Designing a minibinder against the flagellar basal body rod protein FlgB from Burkholderiales

Target sequence: MSDIIPMTTVGLVGLALDAAEARHRAIAHNIANAGTPGFRPLRADFQAHLAQARQELAGAADGASGISASTPSGDAGAILARYRAGLDRLVTRGDGPVALDAEVAGLSENTLQLQALVKALNRHFSILNIAVTEGKR

Starting binder: MKRRRRRRLLRRIPRLLRRAERLIRRLARIVRRIESGEISPSEEVLEELEEIMGSVRSVTESVQVVVERLERADSE

In silico complex, binder last:
């Protein structure tokens, strides 16, 4: 774990936060329509999308190391922009009526995911801030 | 009486969910600004992320409580 959480990792966390925001909106919409006859709940499942983004970012980093790191952040930025643009297409309609208990459970799960992302990011930057301070001595 | 209490609880849920949405949007925006280099991830910024996250958790817990009260009232 020797310091290889670069800006591509921060970008991936940002993408995951954007996905969590979209999931929150879908859940809020479902809850608002729990009593609406015929309403089919929105579904927002980004796990495969985020996994694919991670794999593509990892592949770009490997390819860039063969020549120069002069464009790794540029390539990563384009990849992240593409995956961000894809989030809305992954919001679909599910089966059956809204199950309010299931929506509240999803809300709790999404909040735990957000918390894990924030804690990971803070841990990463806290370690980097310490290393910079030690280097200045 | 049950009808008025139920209506009051139902109006709280959308307000809580909108508050959580705004907080999540703030989180995402701060992280994007760090990613772009617009702001540095200083200790103050990292602390702000934790404070926003604590508020998201608090609001989410409030939604859970309100839904539990609604379900209890409906079953009684």
């Amino acid at each position: 774990m020797s310091d290889i959480i670069p800006m591509t990792t921060v970008g991936l966390v940002g993408l995951a936060l954007d996905a969590a925001e979209a999931r929150h909106r879908a859940i809020a919409h479902n809850i608002a329509n729990a009593g609406t006859p015929g309403f089919r709940p929105l579904r927002a499942d980004f796990q495969a999308h985020l996994a694919q983004a991670r794999q593509e970012l990892a592949g770009a980093a490997d390819g860039a190391s063969g020549i120069s790191a002069s464009t790794p952040s540029g390539d990563a930025g384009a990849i992240l922009a593409r995956y961000r643009a894809g989030l809305d297409r992954l919001v679909t309609r599910g089966d059956g009526p809204v199950a309010l208990d299931a929506e509240v459970a999803g809300l709790s799960e999404n909040t735990l995911q957000l918390q894990a992302l924030v804690k990971a990011l803070n841990r990463h930057f806290s370690i980097l801030n310490i290393a910079v301070t030690e280097g200045k001595r | 009486m049950k009808r008025r209490r139920r209506r009051r609880l139902l109006r709280r849920i959308p307000r809580l969910l909108r508050r959580a949405e705004r907080l999540i949007r703030r989180l995402a925006r701060i992280v994007r600004r760090i990613e772009s280099g617009e702001i540095s991830p200083s200790e103050e910024v990292l602390e702000e992320l934790e404070e926003i996250m604590g508020s998201v958790r608090s609001v989410t817990e409030s939604v859970q409580v309100v839904v539990e009260r609604l379900e209890r009232a409906d079953s009684e």

All structures and binding effects described here are computed predictions, not laboratory measurements.

Round 1. The starting binder receives R32S, P41V and E50W. Its R32 forms a salt bridge with target D18, P41 rests against target F125 with a backbone hydrogen bond to N129, and E50 hydrogen-bonds to target N122. Predicted binding is far weaker, and the mutations are dropped. The variant has no reliable placement on the target, so its contacts cannot be read. Lost polar pairings, a changed loop or the bulky tryptophan could each contribute.

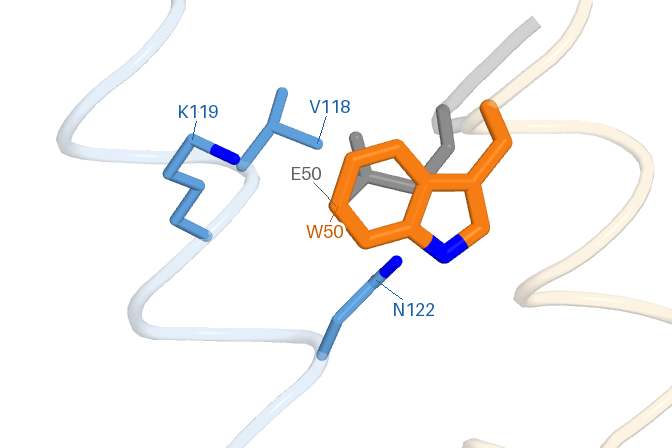
E50W near target V118, K119 and N122, with the variant laid onto the earlier design's pose; the old side chain is gray, the new one orange and the target's residues blue. Here and below, any dashes link polar atoms that lie close in one sampled model; only those that persist from model to model count as bonds in the text.

Round 2. E35K, L46T and T60V are tried together. Binder E35 touches target G11 and pairs with R84, L46 lies against target N122 and F125, and T60 contacts target L107 and hydrogen-bonds to T111. Predicted affinity falls sharply, so the starting design stays. Again the binder's position is too uncertain to interpret. A lysine facing target R84 and the loss of the threonine hydroxyl are plausible costs, but neither is tested alone.

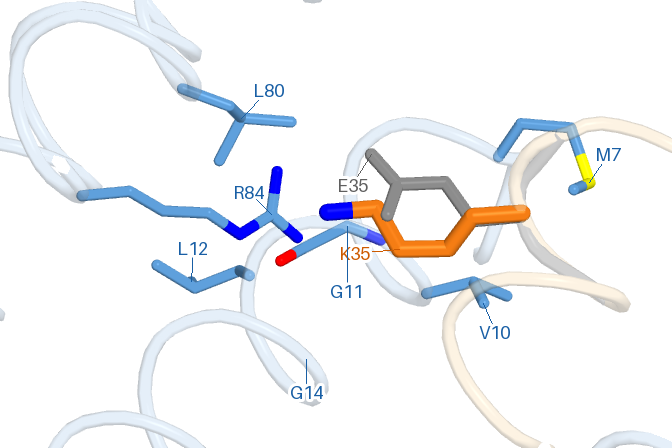
E35K near target V10, G11 and R84, with the variant laid onto the earlier design's pose.

Round 3. The mutations are L17F, L27V and E35D. Binder L17 sits against target A28, I31 and L107, with a backbone hydrogen bond to H24; L27 touches target V118, and E35 pairs with target R84. The variant is set aside because predicted binding is weaker. F17 keeps the same neighbors but loses the hydrogen bond, V27 shifts to target L17, and D35 touches target V10 without reaching R84. The aromatic ring may fit less well than leucine, though the other changes blur that reading.

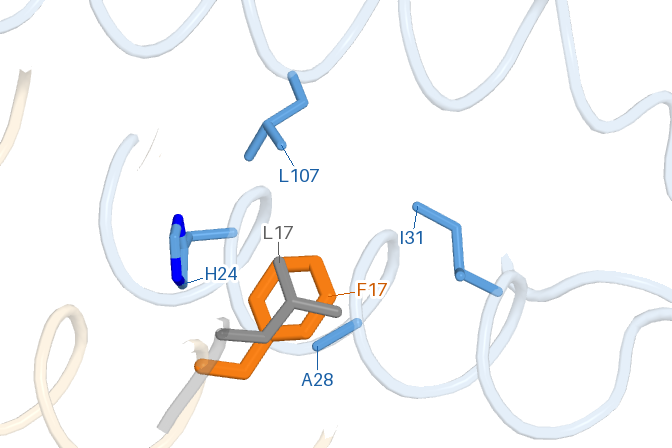
L17F beside target H24, A28, I31 and L107.

Round 4. E35P alone replaces the binder glutamate that contacts target G11 and R84. Predicted affinity is essentially unchanged, and the mutation is not kept. P35 touches target V10, and binder I34 gains target M7. The salt bridge appears dispensable, or the new nonpolar contacts make up for it.

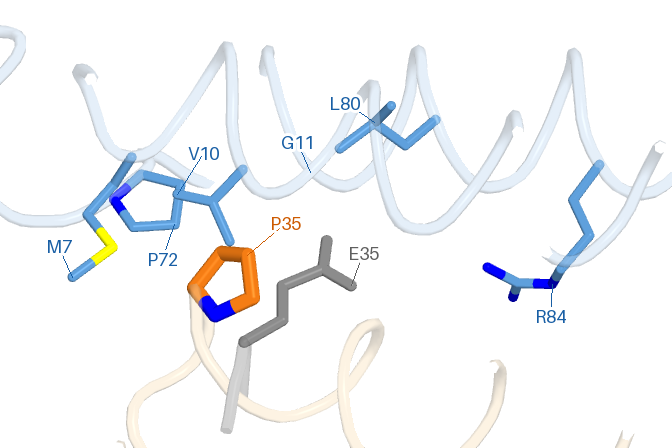
E35P near target M7, V10, G11 and R84.

Round 5. L17F is combined with L49M and R57Q. Binder L17 occupies the patch around target A28, I31 and L107, L49 only grazes target V118, L121 and N122, and R57 hydrogen-bonds to target Q115. Predicted affinity falls, leaving the starting design ahead. M49 remains marginal, while Q57 keeps the bond to Q115 and adds target T111. F17 again lacks the backbone bond to target H24, which makes it the leading suspect, although it is never isolated.

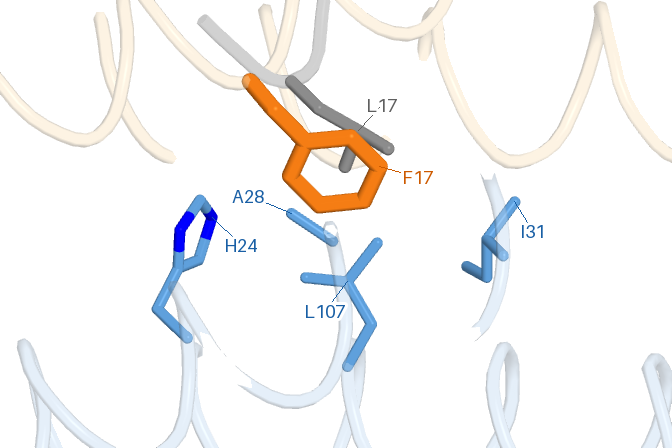
L17F with target H24, A28, I31 and L107.

Round 6. Next come I24L, L27I and E43M. Binder I24 contacts target E21, H24 and L114, L27 meets target V118, and E43 just brushes target N129. Binding is predicted to be weaker, and none is retained. L24 loses target E21, I27 trades V118 for target L17, and M43 settles against N129; binder Q64 also loses its hydrogen bond to target S108. Leucine and isoleucine differ only in branching, so shape may matter in this part of the first helix.

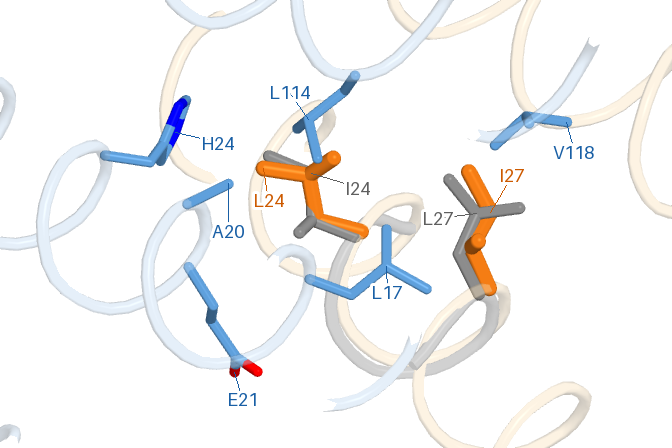
I24L and L27I among target L17, E21, H24, L114 and V118.

Round 7. V67M lengthens a binder side chain that lies against target L100 and V104. Predicted binding holds about level, and valine stays. Methionine touches the same residues, while binder R57 loses its bond to target Q115 and Q64 loses target V104. The extra length seems to find nothing new.

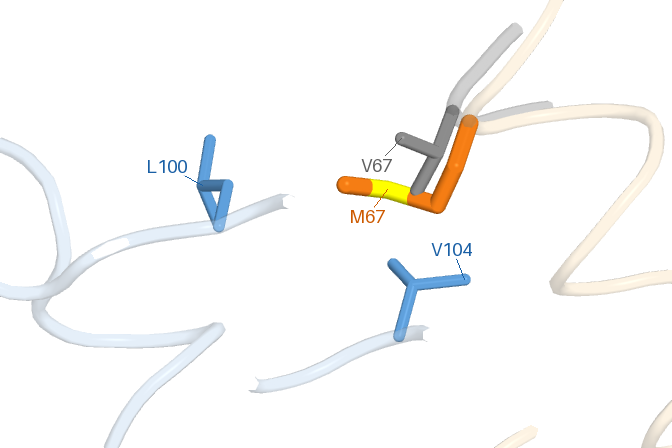
V67M against target L100 and V104.

Round 8. M53V shortens the binder residue facing target L114, Q115 and V118. Predicted binding is stronger, making this the best design so far. Valine keeps those neighbors, and binder L27, E50 and R57 gain target L17, V118 and T111, respectively, although the bond from binder Q64 to target S108 goes. The compact side chain probably lets the helices settle closer to the target.

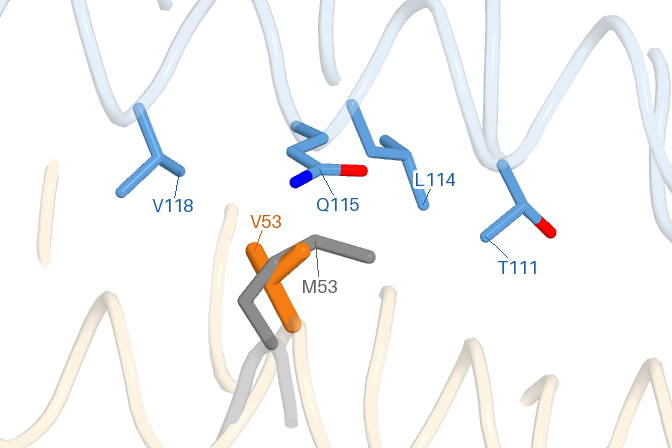
M53V facing target T111, L114, Q115 and V118.

Round 9. E21L replaces a binder glutamate that touches target H24 and R25 and lies close to the target's own E21. Predicted affinity rises, and the mutation is carried forward with M53V. Leucine contacts target E21, H24 and R25, and binder Q64 regains its bond to target S108. The likely gain is relief of repulsion between the glutamates, together with nonpolar packing along the target's side chains.

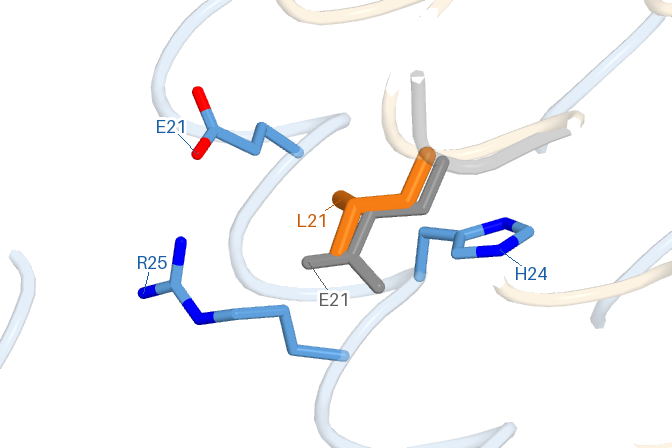
E21L beside target E21, H24 and R25.

Round 10. L17Q, E35P and V67R enter the best design so far. Binder L17 contacts target H24, A28, I31 and L107, E35 contacts target V10, G11 and R84, and V67 meets target L100 and V104. Predicted binding is much weaker, and the set is discarded. Q17 hydrogen-bonds to H24 but loses I31, P35 gives up its salt bridge, and R67 forms one with target D101. Binder R32 also comes near the like-charged target R84. Since E35P was tolerated earlier, a polar amide in the hydrophobic patch at position 17 is a likelier cause, though the arginine cannot be excluded.

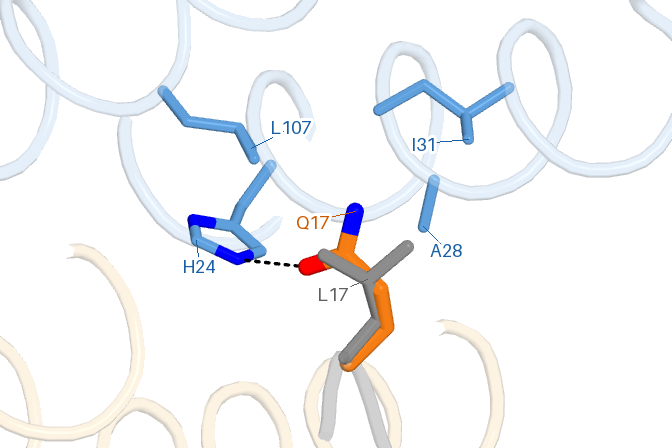
L17Q near target H24, A28, I31 and L107.

Round 11. This round brings P14M, E43D and R57V. Binder P14 and E43 have no consistent target contact, while R57 touches target T111 and hydrogen-bonds to Q115. Predicted affinity rises, and all three join the best design so far. M14 reaches target A28 and A32, D43 skims target N129, and V57 lies against T111 and Q115 without the hydrogen bond. Methionine may extend the hydrophobic patch while removing a helix-disrupting proline, and valine may fit more compactly, but their shares cannot be separated.

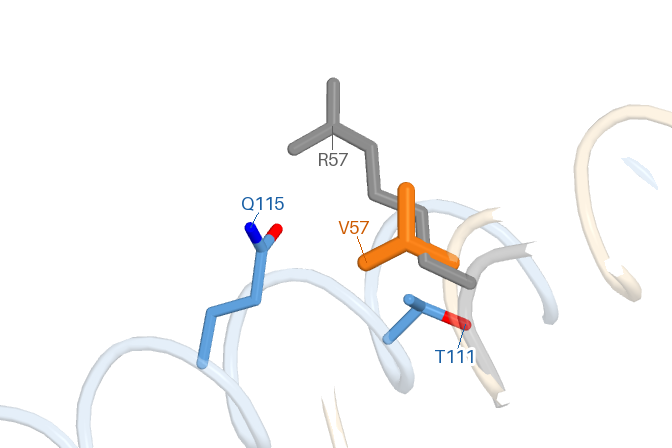
R57V against target T111 and Q115.

Round 12. E71R reverses the charge of a binder residue at the fringe of target L100 and D101. Predicted affinity hardly moves, so glutamate remains. R71 contacts D101 without forming a salt bridge, suggesting that charge matters little at this edge.

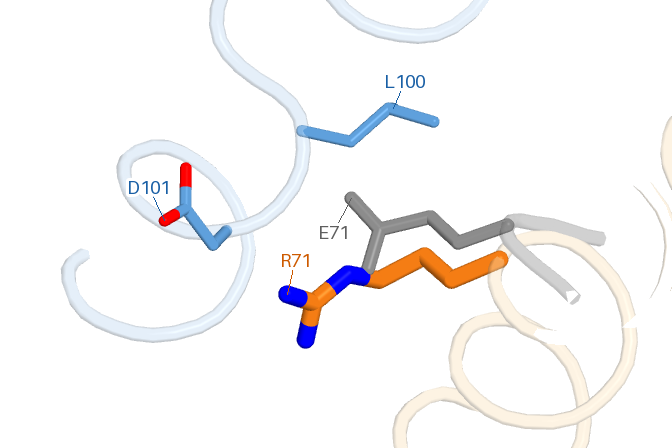
E71R near target L100 and D101.

Round 13. L46A trims the binder leucine resting on target N122 and F125. The predicted binding is about the same, and the best design so far stands. Alanine loses that packing but makes a backbone hydrogen bond to N122. Either the bond compensates or the leucine contributes little.

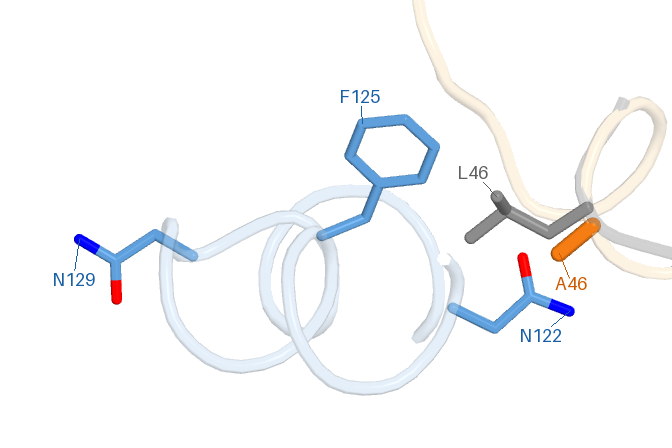
L46A near target N122, F125 and N129.

Round 14. R25Q neutralizes a binder arginine that pairs with target E21 but also lies near target R25. There is no clear change in predicted affinity, and arginine is retained. Glutamine hydrogen-bonds to target E21. Giving up an attraction and a repulsion together probably leaves the balance even.

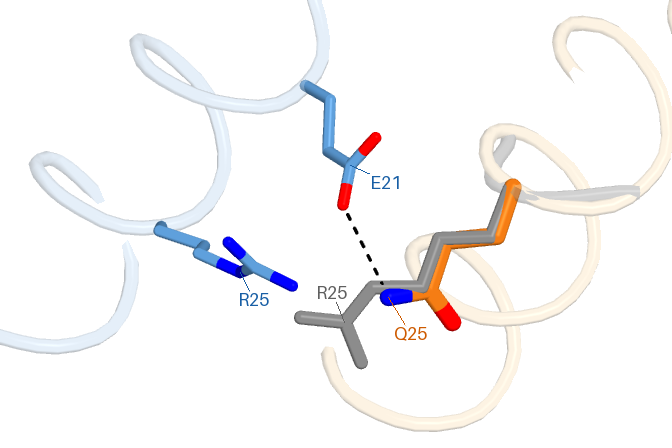
R25Q beside target E21 and R25.

Round 15. M14I, L21N and L70V are introduced. Binder M14 covers target A28 and A32, L21 contacts target E21, H24 and R25, and L70 lightly touches target L100. Predicted binding is weaker, so the mutations are dropped. I14 retains only A32, N21 only H24, and V70 stays marginal. Reduced nonpolar coverage at positions 14 and 21 is a reasonable explanation, though neither is isolated.

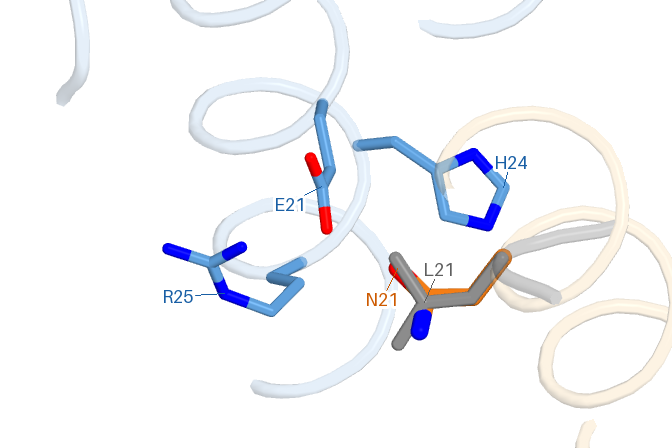
L21N near target E21, H24 and R25.

Round 16. L17K alone replaces the binder leucine set against target A28, I31 and L107, whose backbone bonds to H24. Predicted affinity falls steeply, and leucine stays. Lysine keeps the nonpolar neighbors and adds target I27, but the hydrogen bond disappears; binder M14 loses target A28 and E50 loses target V118. Placing a charge in this hydrophobic patch is probably costly, consistent with the result for the glutamine variant.

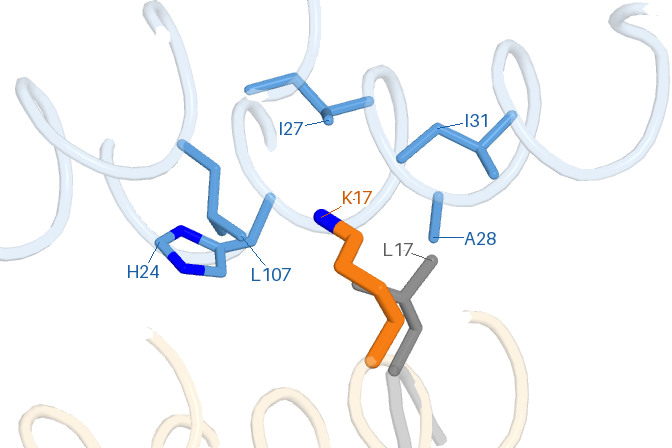
L17K among target H24, I27, A28, I31 and L107.

The best design overall comes from round 11 and carries P14M, E21L, E43D, M53V and R57V. Its interface is modelled with confidence, and its predicted binding is far stronger than that of the starting design.

Final binder: MKRRRRRRLLRRIMRLLRRALRLIRRLARIVRRIESGEISPSDEVLEELEEIVGSVVSVTESVQVVVERLERADSE

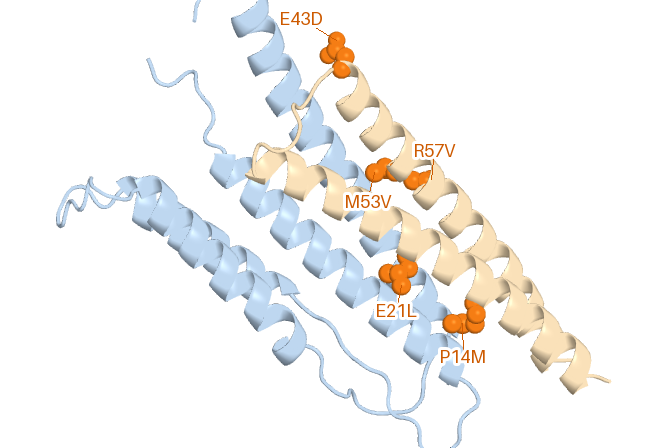
The final complex, with the target pale blue, the binder pale orange and side chains that differ from the start as orange spheres.

Against this target, the predictions favor two helices presenting well-fitted nonpolar side chains. On the binder's first helix, they favor leucine at 17 against target A28, I31 and L107, and leucine over glutamate at 21, opposite target E21. Methionine at 14, isoleucine at 24 and leucine at 27 are supported only by combined mutations. On the second helix, they favor a compact valine at 53 near target Q115 and V118, and possibly another at 57. Binder R32, E50 and T60 keep polar contacts with target D18, N122 and T111, but their individual worth is untested.

Binder positions 25, 35, 46, 67 and 71 each tolerate a substitution with little predicted effect, so a salt bridge is not automatically valuable here. The predictions argue most clearly against a positive charge at 17, an acid at 21 and a long methionine at 53, and more tentatively against aromatic or amide side chains at 17.